The target is a RelE/ParE family toxin from Levilactobacillus parabrevis: MEFQYYDWEEFKRFLNSLPNKDATELTELIFKIQKVGFSFSAKQQWIKKLSQNLYEIRSRRANNIQRVVYFHVENHIFVISHGFTKKTNKIPLHEINKAKRRKVIYLTRKDLHND

The starting binder is an antibody Fv: VH: EVQLVQSGAEVKKPGASVKVSCKASGYTLTNYPIYWVRQAPGQGLEWIGEIYPHDGTTNFNEKFKSRATLTVDTSTSTAYLELSSLRSEDTAVYYCARFSFFAYWGQGTLVTVSS VL: DIQMTQSPSSLSASVGDRVTITCKASQNVKIFFAWFQQKPGKAPKGLIRSIKFLQSGVPSRFSGSGSGTDFTLTISSLQPEDFATYYCQQDLLTPVTFGQGTKVEIK

Here is the predicted structure of the unmutated complex.
Amino acid sequence: MEFQYYDWEEFKRFLNSLPNKDATELTELIFKIQKVGFSFSAKQQWIKKLSQNLYEIRSRRANNIQRVVYFHVENHIFVISHGFTKKTNKIPLHEINKAKRRKVIYLTRKDLHND
Amino acid sequence: EVQLVQSGAEVKKPGASVKVSCKASGYTLTNYPIYWVRQAPGQGLEWIGEIYPHDGTTNFNEKFKSRATLTVDTSTSTAYLELSSLRSEDTAVYYCARFSFFAYWGQGTLVTVSS
Amino acid sequence: DIQMTQSPSSLSASVGDRVTITCKASQNVKIFFAWFQQKPGKAPKGLIRSIKFLQSGVPSRFSGSGSGTDFTLTISSLQPEDFATYYCQQDLLTPVTFGQGTKVEIK
């Protein structure tokens, strides 16, 4: 797996908003998922399917409230939509909708570029 | 594979301008800022500025702000640095770079400013 | 602006030596800290991002550590291809700043 970013500066700002320990742990998890791939990461419960071609990265640690949402593009390439801090037991609908919108925009631009 | 390929070396006279190109491949240009860095002979690395190809937003080192222009042509995936009112102390290798969790550098463009 | 100060400015070492280079930031740079390697006539090469994460293709003899303002690059067993100049960098705040460099030379 290779993660690319829909908006790297936005993701950098998200990481900057976290305590250093939390940003480091999330960064470690992203790199682990890239190295070991989808199947092993799913078995470790580091990733979860949210809907059609939409996934979250999550830690199994008790107080980890950070979430990252991504989608598949082609081959081994995946795009991180964004990260956020989970304030309740459920992912807020607006975070899911943001990721869905970014997925549509990204994949539509890619299709037009290929034509 | 991410690649940044720069235009060839240039020789300029004091007071002239130079425009260095940086063609990006292997990723979606609009998702990451492009950094420009220079290195005078025998000296360290000096950040010139950055451009966000998505919206053309720029940030500059104050030293270069009045003389540097950063642009992007998204149709050709090419970023440009233009530096005006050249002086002999502007003699340097000029690099473009893309930074995220990984750093990618162009091969460098030598600009020589001499009488 | 955030000043990045490397120590030492240069060092001489033999193949097989353990080498350490330090970098001090004038203020907390959080995780937005990196190390680069540069050989004469070549572009800089990324070694480490986010304090301790090796860029792909970087040998495991390189490691990074530190936090906040104080950072260390370690080469556990120096190899002939490691004789180069090393730079630290912060990109938390603009202007993006680099250390002055540390030249690692043959003893």
């Amino acid at each position: 797996m290779e993660f690319q970013y829909y908006d790297w500066e936005e993701f950098k700002r998200f990481l900057n908003s976290l305590p250093n320990k939390d940003a480091t742990e999330l960064t470690e998890l992203i790199f682990k998922i890239q190295k070991v791939g989808f199947s092993f990461s799913a078995k470790q419960q580091w990733i979860k399917k949210l809907s059609q071609n939409l996934y979250e990265i999550r830690s199994r640690r008790a107080n980890n409230i950070q979430r990252v949402v991504y989608f598949h593009v082609e081959n081994h390439i995946f795009v991180i939509s964004h990260g956020f801090t989970k304030k309740t037991n459920k992912i807020p609908l607006h975070e899911i909708n943001k990721a869905k919108r970014r997925k549509v925009i990204y994949l539509t631009r890619k299709d037009l570029h290929n034509d | 594979e991410v690649q940044l390929v720069q235009s060839g070396a240039e020789v300029k006279k004091p007071g002239a301008s130079v425009k260095v190109s940086c063609k990006a491949s292997g990723y979606t240009l609009t998702n990451y800022p492009i950094y420009w860095v220079r290195q005078a002979p025998g000296q360290g690395l000096e950040w010139i500025g950055e451009i966000y190809p998505h919206d053309g937003t720029t940030n500059f080192n104050e030293k270069f702000k009045s003389r540097a222009t950063l642009t992007v042509d998204t149709s050709t995936s090419t970023a440009y640095l233009e530096l005006s009112s050249l002086r002999s102390e502007d003699t340097a290798v000029y690099y473009c770079a893309r930074f995220s969790f990984f750093a990618y550098w162009g091969q460098g463009t030598l600009v020589t400013v001499s009488s | 602006d955030i000043q990045m100060t490397q120590s030492p400015s240069s060092l001489s070492a033999s193949v097989g030596d353990r080498v350490t280079i330090t970098c001090k930031a004038s203020q907390n740079v959080k995780i937005f800290f990196a190390w680069f390697q540069q050989k004469p006539g070549k572009a800089p090469k990324g070694l480490i991002r986010s304090i301790k994460f090796l860029q792909s293709g970087v040998p495991s003899r390189f490691s990074g550590s530190g936090s906040g303002t104080d950072f260390t690059l370690t080469i556990s067993s120096l190899q002939p291809e490691d004789f180069a100049t090393y730079y630290c960098q912060q990109d938390l705040l603009t202007p993006v700043t680099f250390g002055q460099g540390t030249k690692v030379e043959i003893k």

The site is mostly helical, running from target W8 to Q34 and from Y106 to H113, with an adjoining strand and loop at E2–D7. Binder residues are marked VH or VL and numbered sequentially along each chain; unmarked residues belong to the target. All structures and outcomes are computed, not measured, with binding changes reflecting how a model rates each predicted interface. Each step edits the current lead, initially the starting binder.

Step 1. VL F32 rests against K12, L15 and N16, and VL F53 against T27, E28 and F31. What happens with VL F32→S and VL F53→L?

Prediction: Computed binding holds about level, and the lead stays. The serine hydrogen-bonds to N16 and the leucine still covers T27 and F31, which may offset losing the rings.

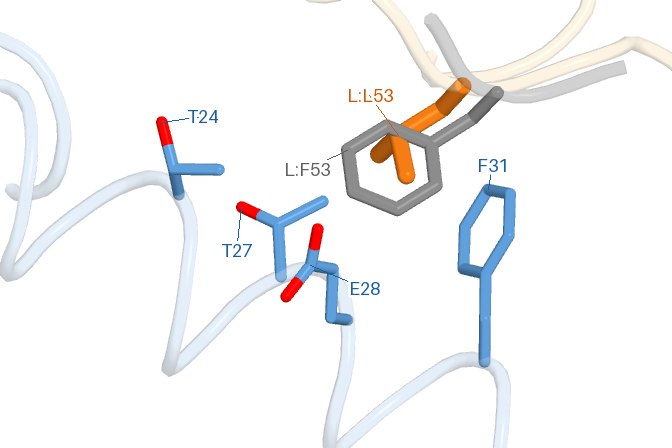
VL F53→L beside target T27, E28 and F31, with the old side chain gray, the new one orange and the target blue. Dashes in these pictures mark polar contacts in a single prediction; the description keeps to bonds found in a majority of the models.

Step 2. How does VL F53→D fare in that same spot over T27, E28 and F31?

Prediction: Computed binding goes down. The aspartate still meets F31 but puts negative charge near E28, so repulsion is a likely cause.

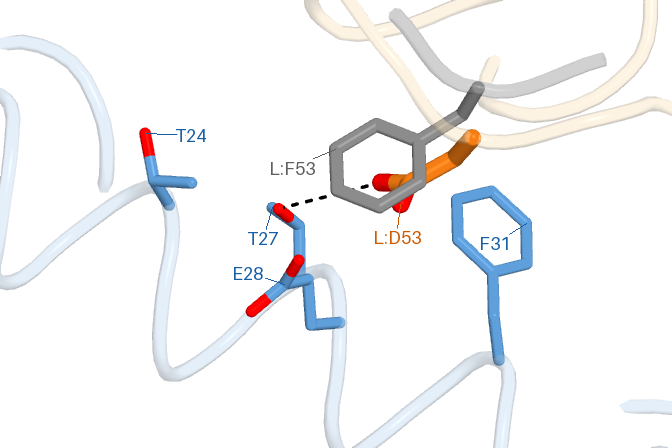
VL F53→D near target T27, E28 and F31.

Step 3. VH Y32 contacts Y5 and W8 and hydrogen-bonds to the Y5 backbone, while VL F32 lies on K12, L15 and N16. What follows from VH Y32→K with VL F32→E?

Prediction: Computed binding drops sharply, leaving no reliable pose. Charges against these partly nonpolar surfaces may be costly, but neither edit is isolated.

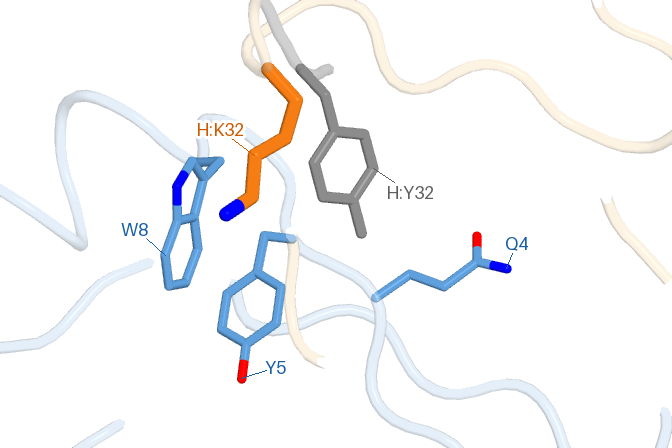
VH Y32→K, overlaid on the lead's pose, with target Q4, Y5 and W8.

Step 4. VH P33 grazes W8, VL K30 hydrogen-bonds to N16 and contacts N20, and VL K52 forms a salt bridge with E28. What do VH P33→I, VL K30→E and VL K52→E do together?

Prediction: Computed binding goes far down, and the model cannot place the binder confidently. Turning the attraction to E28 into repulsion is one plausible contributor.

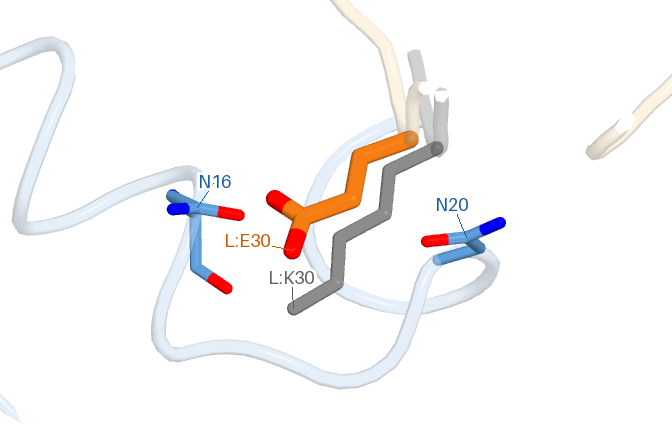
VL K30→E, overlaid on the lead's pose, with target N16 and N20.

Step 5. VH S100 sits against W8. Does VH S100→T matter?

Prediction: There is little change in computed binding, so the lead stands. Threonine keeps the W8 contact, suggesting room for an extra methyl group.

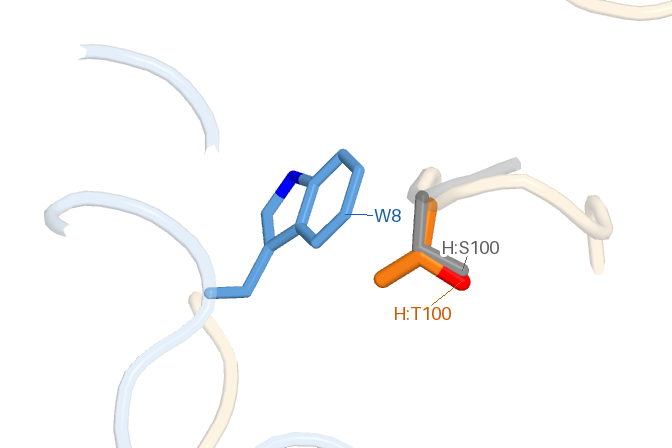
VH S100→T beside target W8.

Step 6. What does VL F32→H alone do at the K12, L15 and N16 patch?

Prediction: Computed binding falls steeply, with no dependable pose. Histidine is more polar than phenylalanine, but polar serine was tolerated in step 1, so the loss remains unexplained.

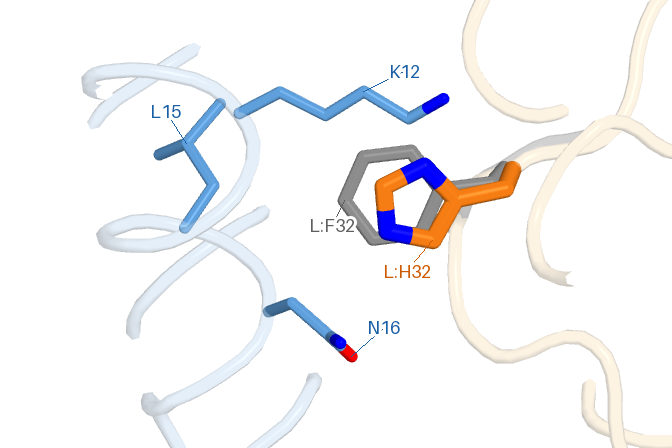
VL F32→H, overlaid on the lead's pose, with target K12, L15 and N16.

Step 7. VH S100 adjoins W8, and VL I31 lightly brushes L15, N20, A23, T24 and T27. How do VH S100→L and VL I31→F fare?

Prediction: Down goes computed binding, by a wide margin, and the pose is uncertain. Both side chains grow, so either might crowd the interface.

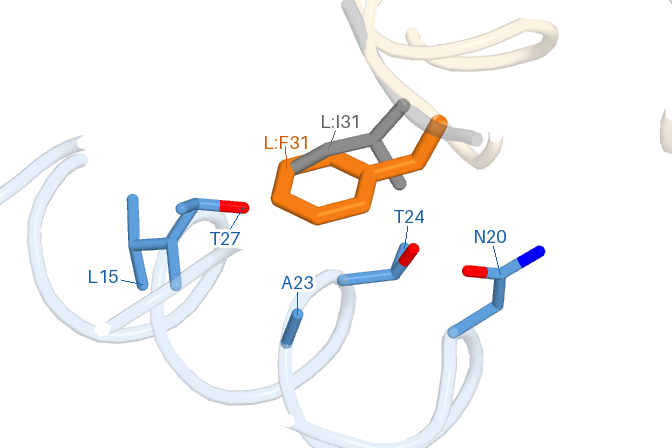
VL I31→F among target L15, N20, A23, T24 and T27.

Step 8. VH Y32 engages Y5 and W8, whereas VH H54 has no consistent partner. What comes of VH Y32→N with VH H54→E?

Prediction: Computed binding goes up, and both edits enter the lead. The asparagine only skims Y5, Y6 and W8, but the glutamate forms a salt bridge with R109. VH T28 also meets R109, and VH T30 reaches Y6 and Y106. These contacts may outweigh hydrogen bonds lost at Y5 and Y106.

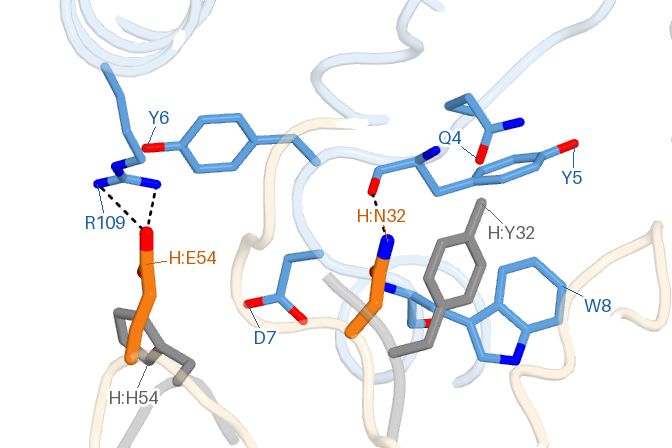
VH Y32→N and VH H54→E with target Y5, Y6, W8 and R109.

Step 9. VH N32 skims Y5, Y6 and W8, and VH R98 grazes Q4 and Y5. What about VH N32→D with VH R98→Y?

Prediction: Computed binding plunges, and no trustworthy pose emerges. An acid may sit poorly among these aromatic residues, though the tyrosine could share the blame.

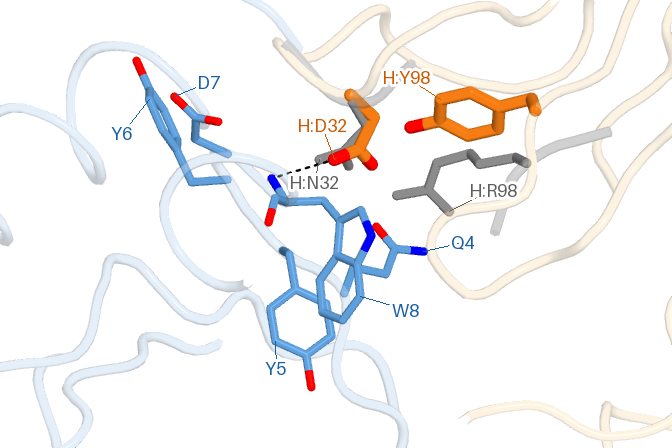
VH N32→D and VH R98→Y near target Q4, Y5, Y6 and W8.

Step 10. The backbone of VH L29 hydrogen-bonds to R109. What is the effect of VH L29→F?

Prediction: Computed binding goes down. That bond disappears, as do contacts from VH T30 to Y6 and VH F101 to F11. The ring may shift its loop unfavorably in this lead.

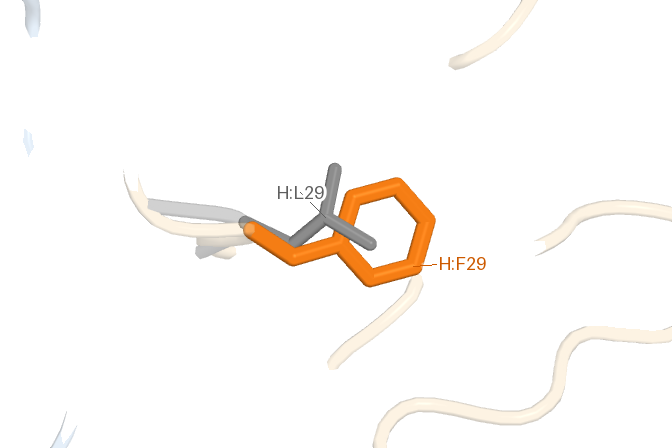
VH L29→F, with no target residue near enough to draw.

Step 11. VH R98 is at the edge of Q4 and Y5, while VL K30 bonds to N16 and touches N20. How do VH R98→Y and VL K30→R combine?

Prediction: The pair sends computed binding down. The arginine hydrogen-bonds to N16, N20 and the L18 backbone, while the tyrosine finds no stable partner. Extra hydrogen bonds do not guarantee a gain, and the contacts leave the cause unclear.

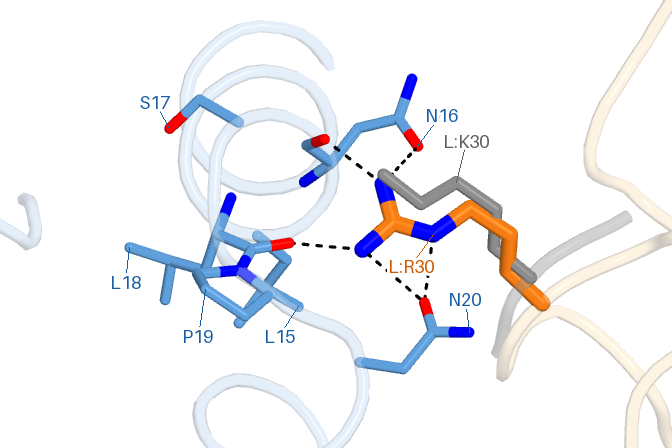
VL K30→R with target N16, L18 and N20.

Step 12. Light contacts link VH Y27 to Y106, VH N32 to Y5, Y6 and W8, and VL L54 to F31. What results from VH Y27→G, VH N32→R and VL L54→D?

Prediction: Computed binding goes down heavily, without a credible pose. Every charged residue tried at VH 32 accompanies a large loss, suggesting a preference for neutrality, although none is tested alone.

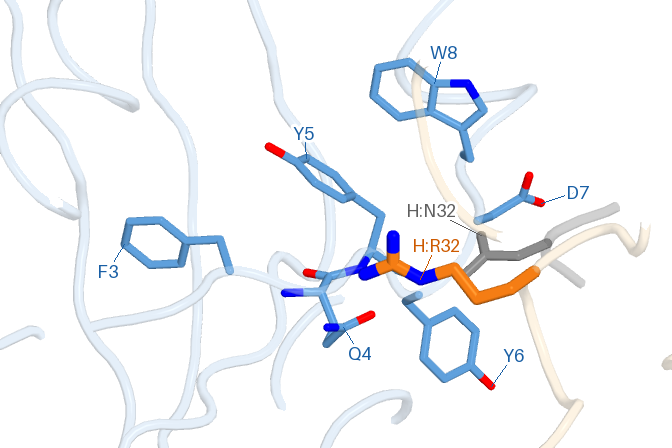
VH N32→R, overlaid on the lead's pose, with target Y5, Y6 and W8.

Step 13. VH L29 and VH E54 both engage R109, and VL F32 covers K12, L15 and N16. What happens with VH L29→F, VH E54→Y and VL F32→W?

Prediction: Computed binding goes up, and all three edits are kept. Tryptophan retains the old contacts, reaches W8 and hydrogen-bonds to N16. Tyrosine lies against R109 in place of the salt bridge, while phenylalanine just brushes Y106. Since VH L29→F lost ground alone, the other edits probably supply the gain or change its setting.

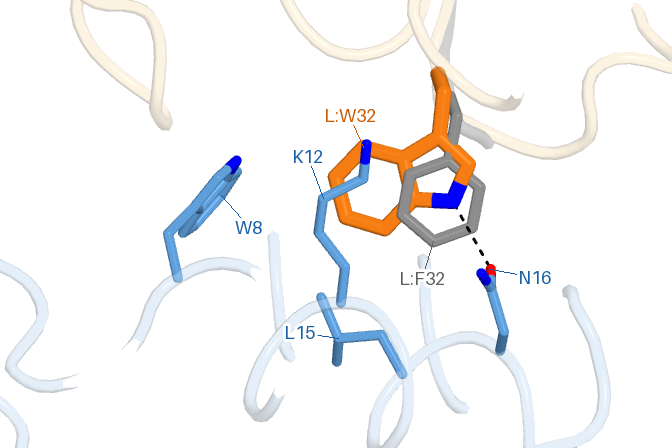
VL F32→W with target W8, K12, L15 and N16.

Step 14. VH Y27 now grazes Q4, and VH R98 hydrogen-bonds to it. How do VH Y27→F and VH R98→I fare?

Prediction: Computed binding declines. Phenylalanine settles against Q4, but isoleucine cannot replace the hydrogen bond, and VH T28 loses R109 and K110. Those losses may outweigh the new packing.

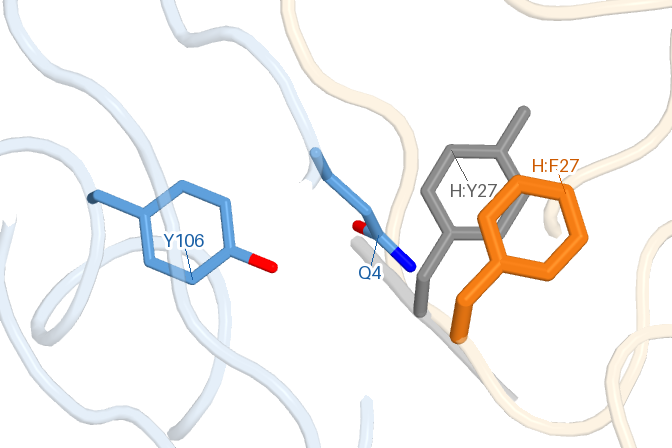
VH Y27→F with target Q4 and Y106.

Step 15. VH Y27 grazes Q4, the VL D91 backbone bonds to K12, and VH F101 nestles among Y5, W8, F11, L15, T27, I30 and F31. What follows from VH Y27→M, VH F101→M and VL D91→V?

Prediction: Computed binding goes far down, and the pose moves. Valine keeps the backbone bond and VH M27 skims E2, but VH M101 makes no lasting contact. Vacating that hydrophobic pocket is the likeliest cause, though it is not isolated.

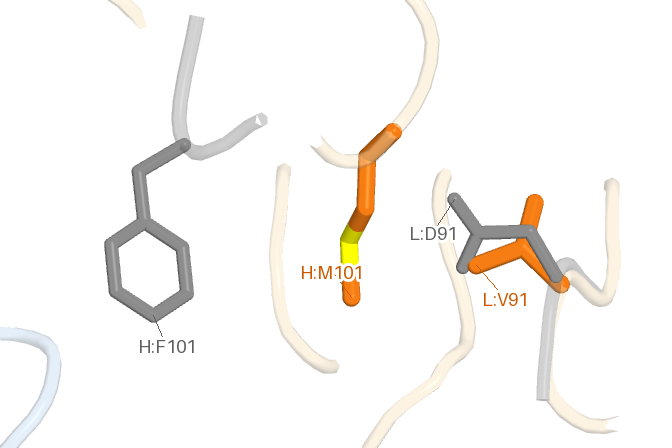
VH F101→M and VL D91→V, with the old binder overlaid on the new pose and no target residue near enough to draw.

Step 16. VH D55 has no regular contact with the target. What does VH D55→S do?

Prediction: Computed binding goes up, and the edit joins the lead. The serine hydrogen-bonds to E9, as do VH N31 and VH T57, while VH Y52 loses its bond there. VH N31 also bonds to D7. Removing a negative charge probably lets the loop approach this acidic patch.

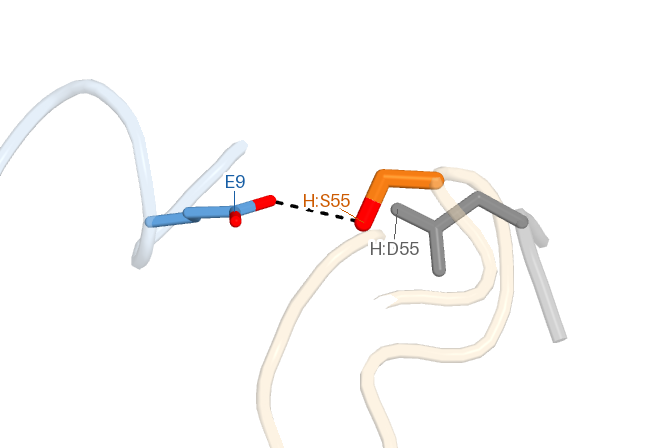
VH D55→S with target E9.

The best design carries VH L29→F, VH Y32→N, VH H54→Y, VH D55→S and VL F32→W. Its modelled interface is confident, and its computed binding is far above the start's: VH: EVQLVQSGAEVKKPGASVKVSCKASGYTFTNNPIYWVRQAPGQGLEWIGEIYPYSGTTNFNEKFKSRATLTVDTSTSTAYLELSSLRSEDTAVYYCARFSFFAYWGQGTLVTVSS VL: DIQMTQSPSSLSASVGDRVTITCKASQNVKIWFAWFQQKPGKAPKGLIRSIKFLQSGVPSRFSGSGSGTDFTLTISSLQPEDFATYYCQQDLLTPVTFGQGTKVEIK

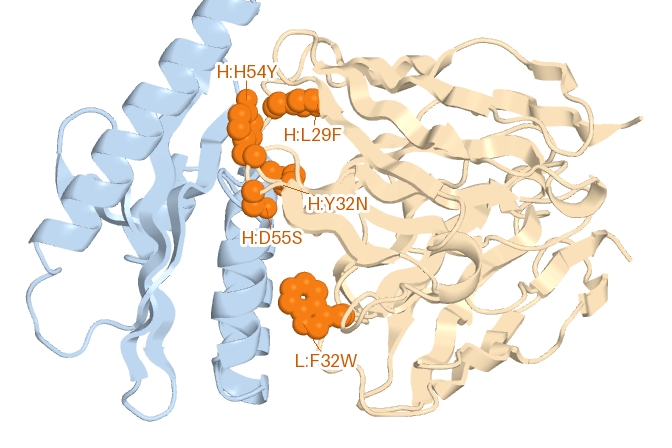
The final complex, target pale blue and binder pale orange, with side chains that differ from the start as orange spheres.

Against this target, the predictions favor an aromatic ring at VH 101 among Y5, W8, L15, T27 and F31, with a small neighbor at VH 100. They favor neutral hydrogen-bond donors toward E9, most clearly serine at VH 55, supported by VH N31 and VH T57. Tryptophan at VL 32, spanning W8 to N16, and tyrosine at VH 54, against R109, appear helpful, though they arrive together. VL 53 suits a hydrophobic side chain over F31.

The predictions argue against acids near E9 or E28, and against histidine at VL 32. Less certainly, because the edits come in groups, they discourage charge at VH 32, added bulk at VH 100 or VL 31, and replacing VH R98.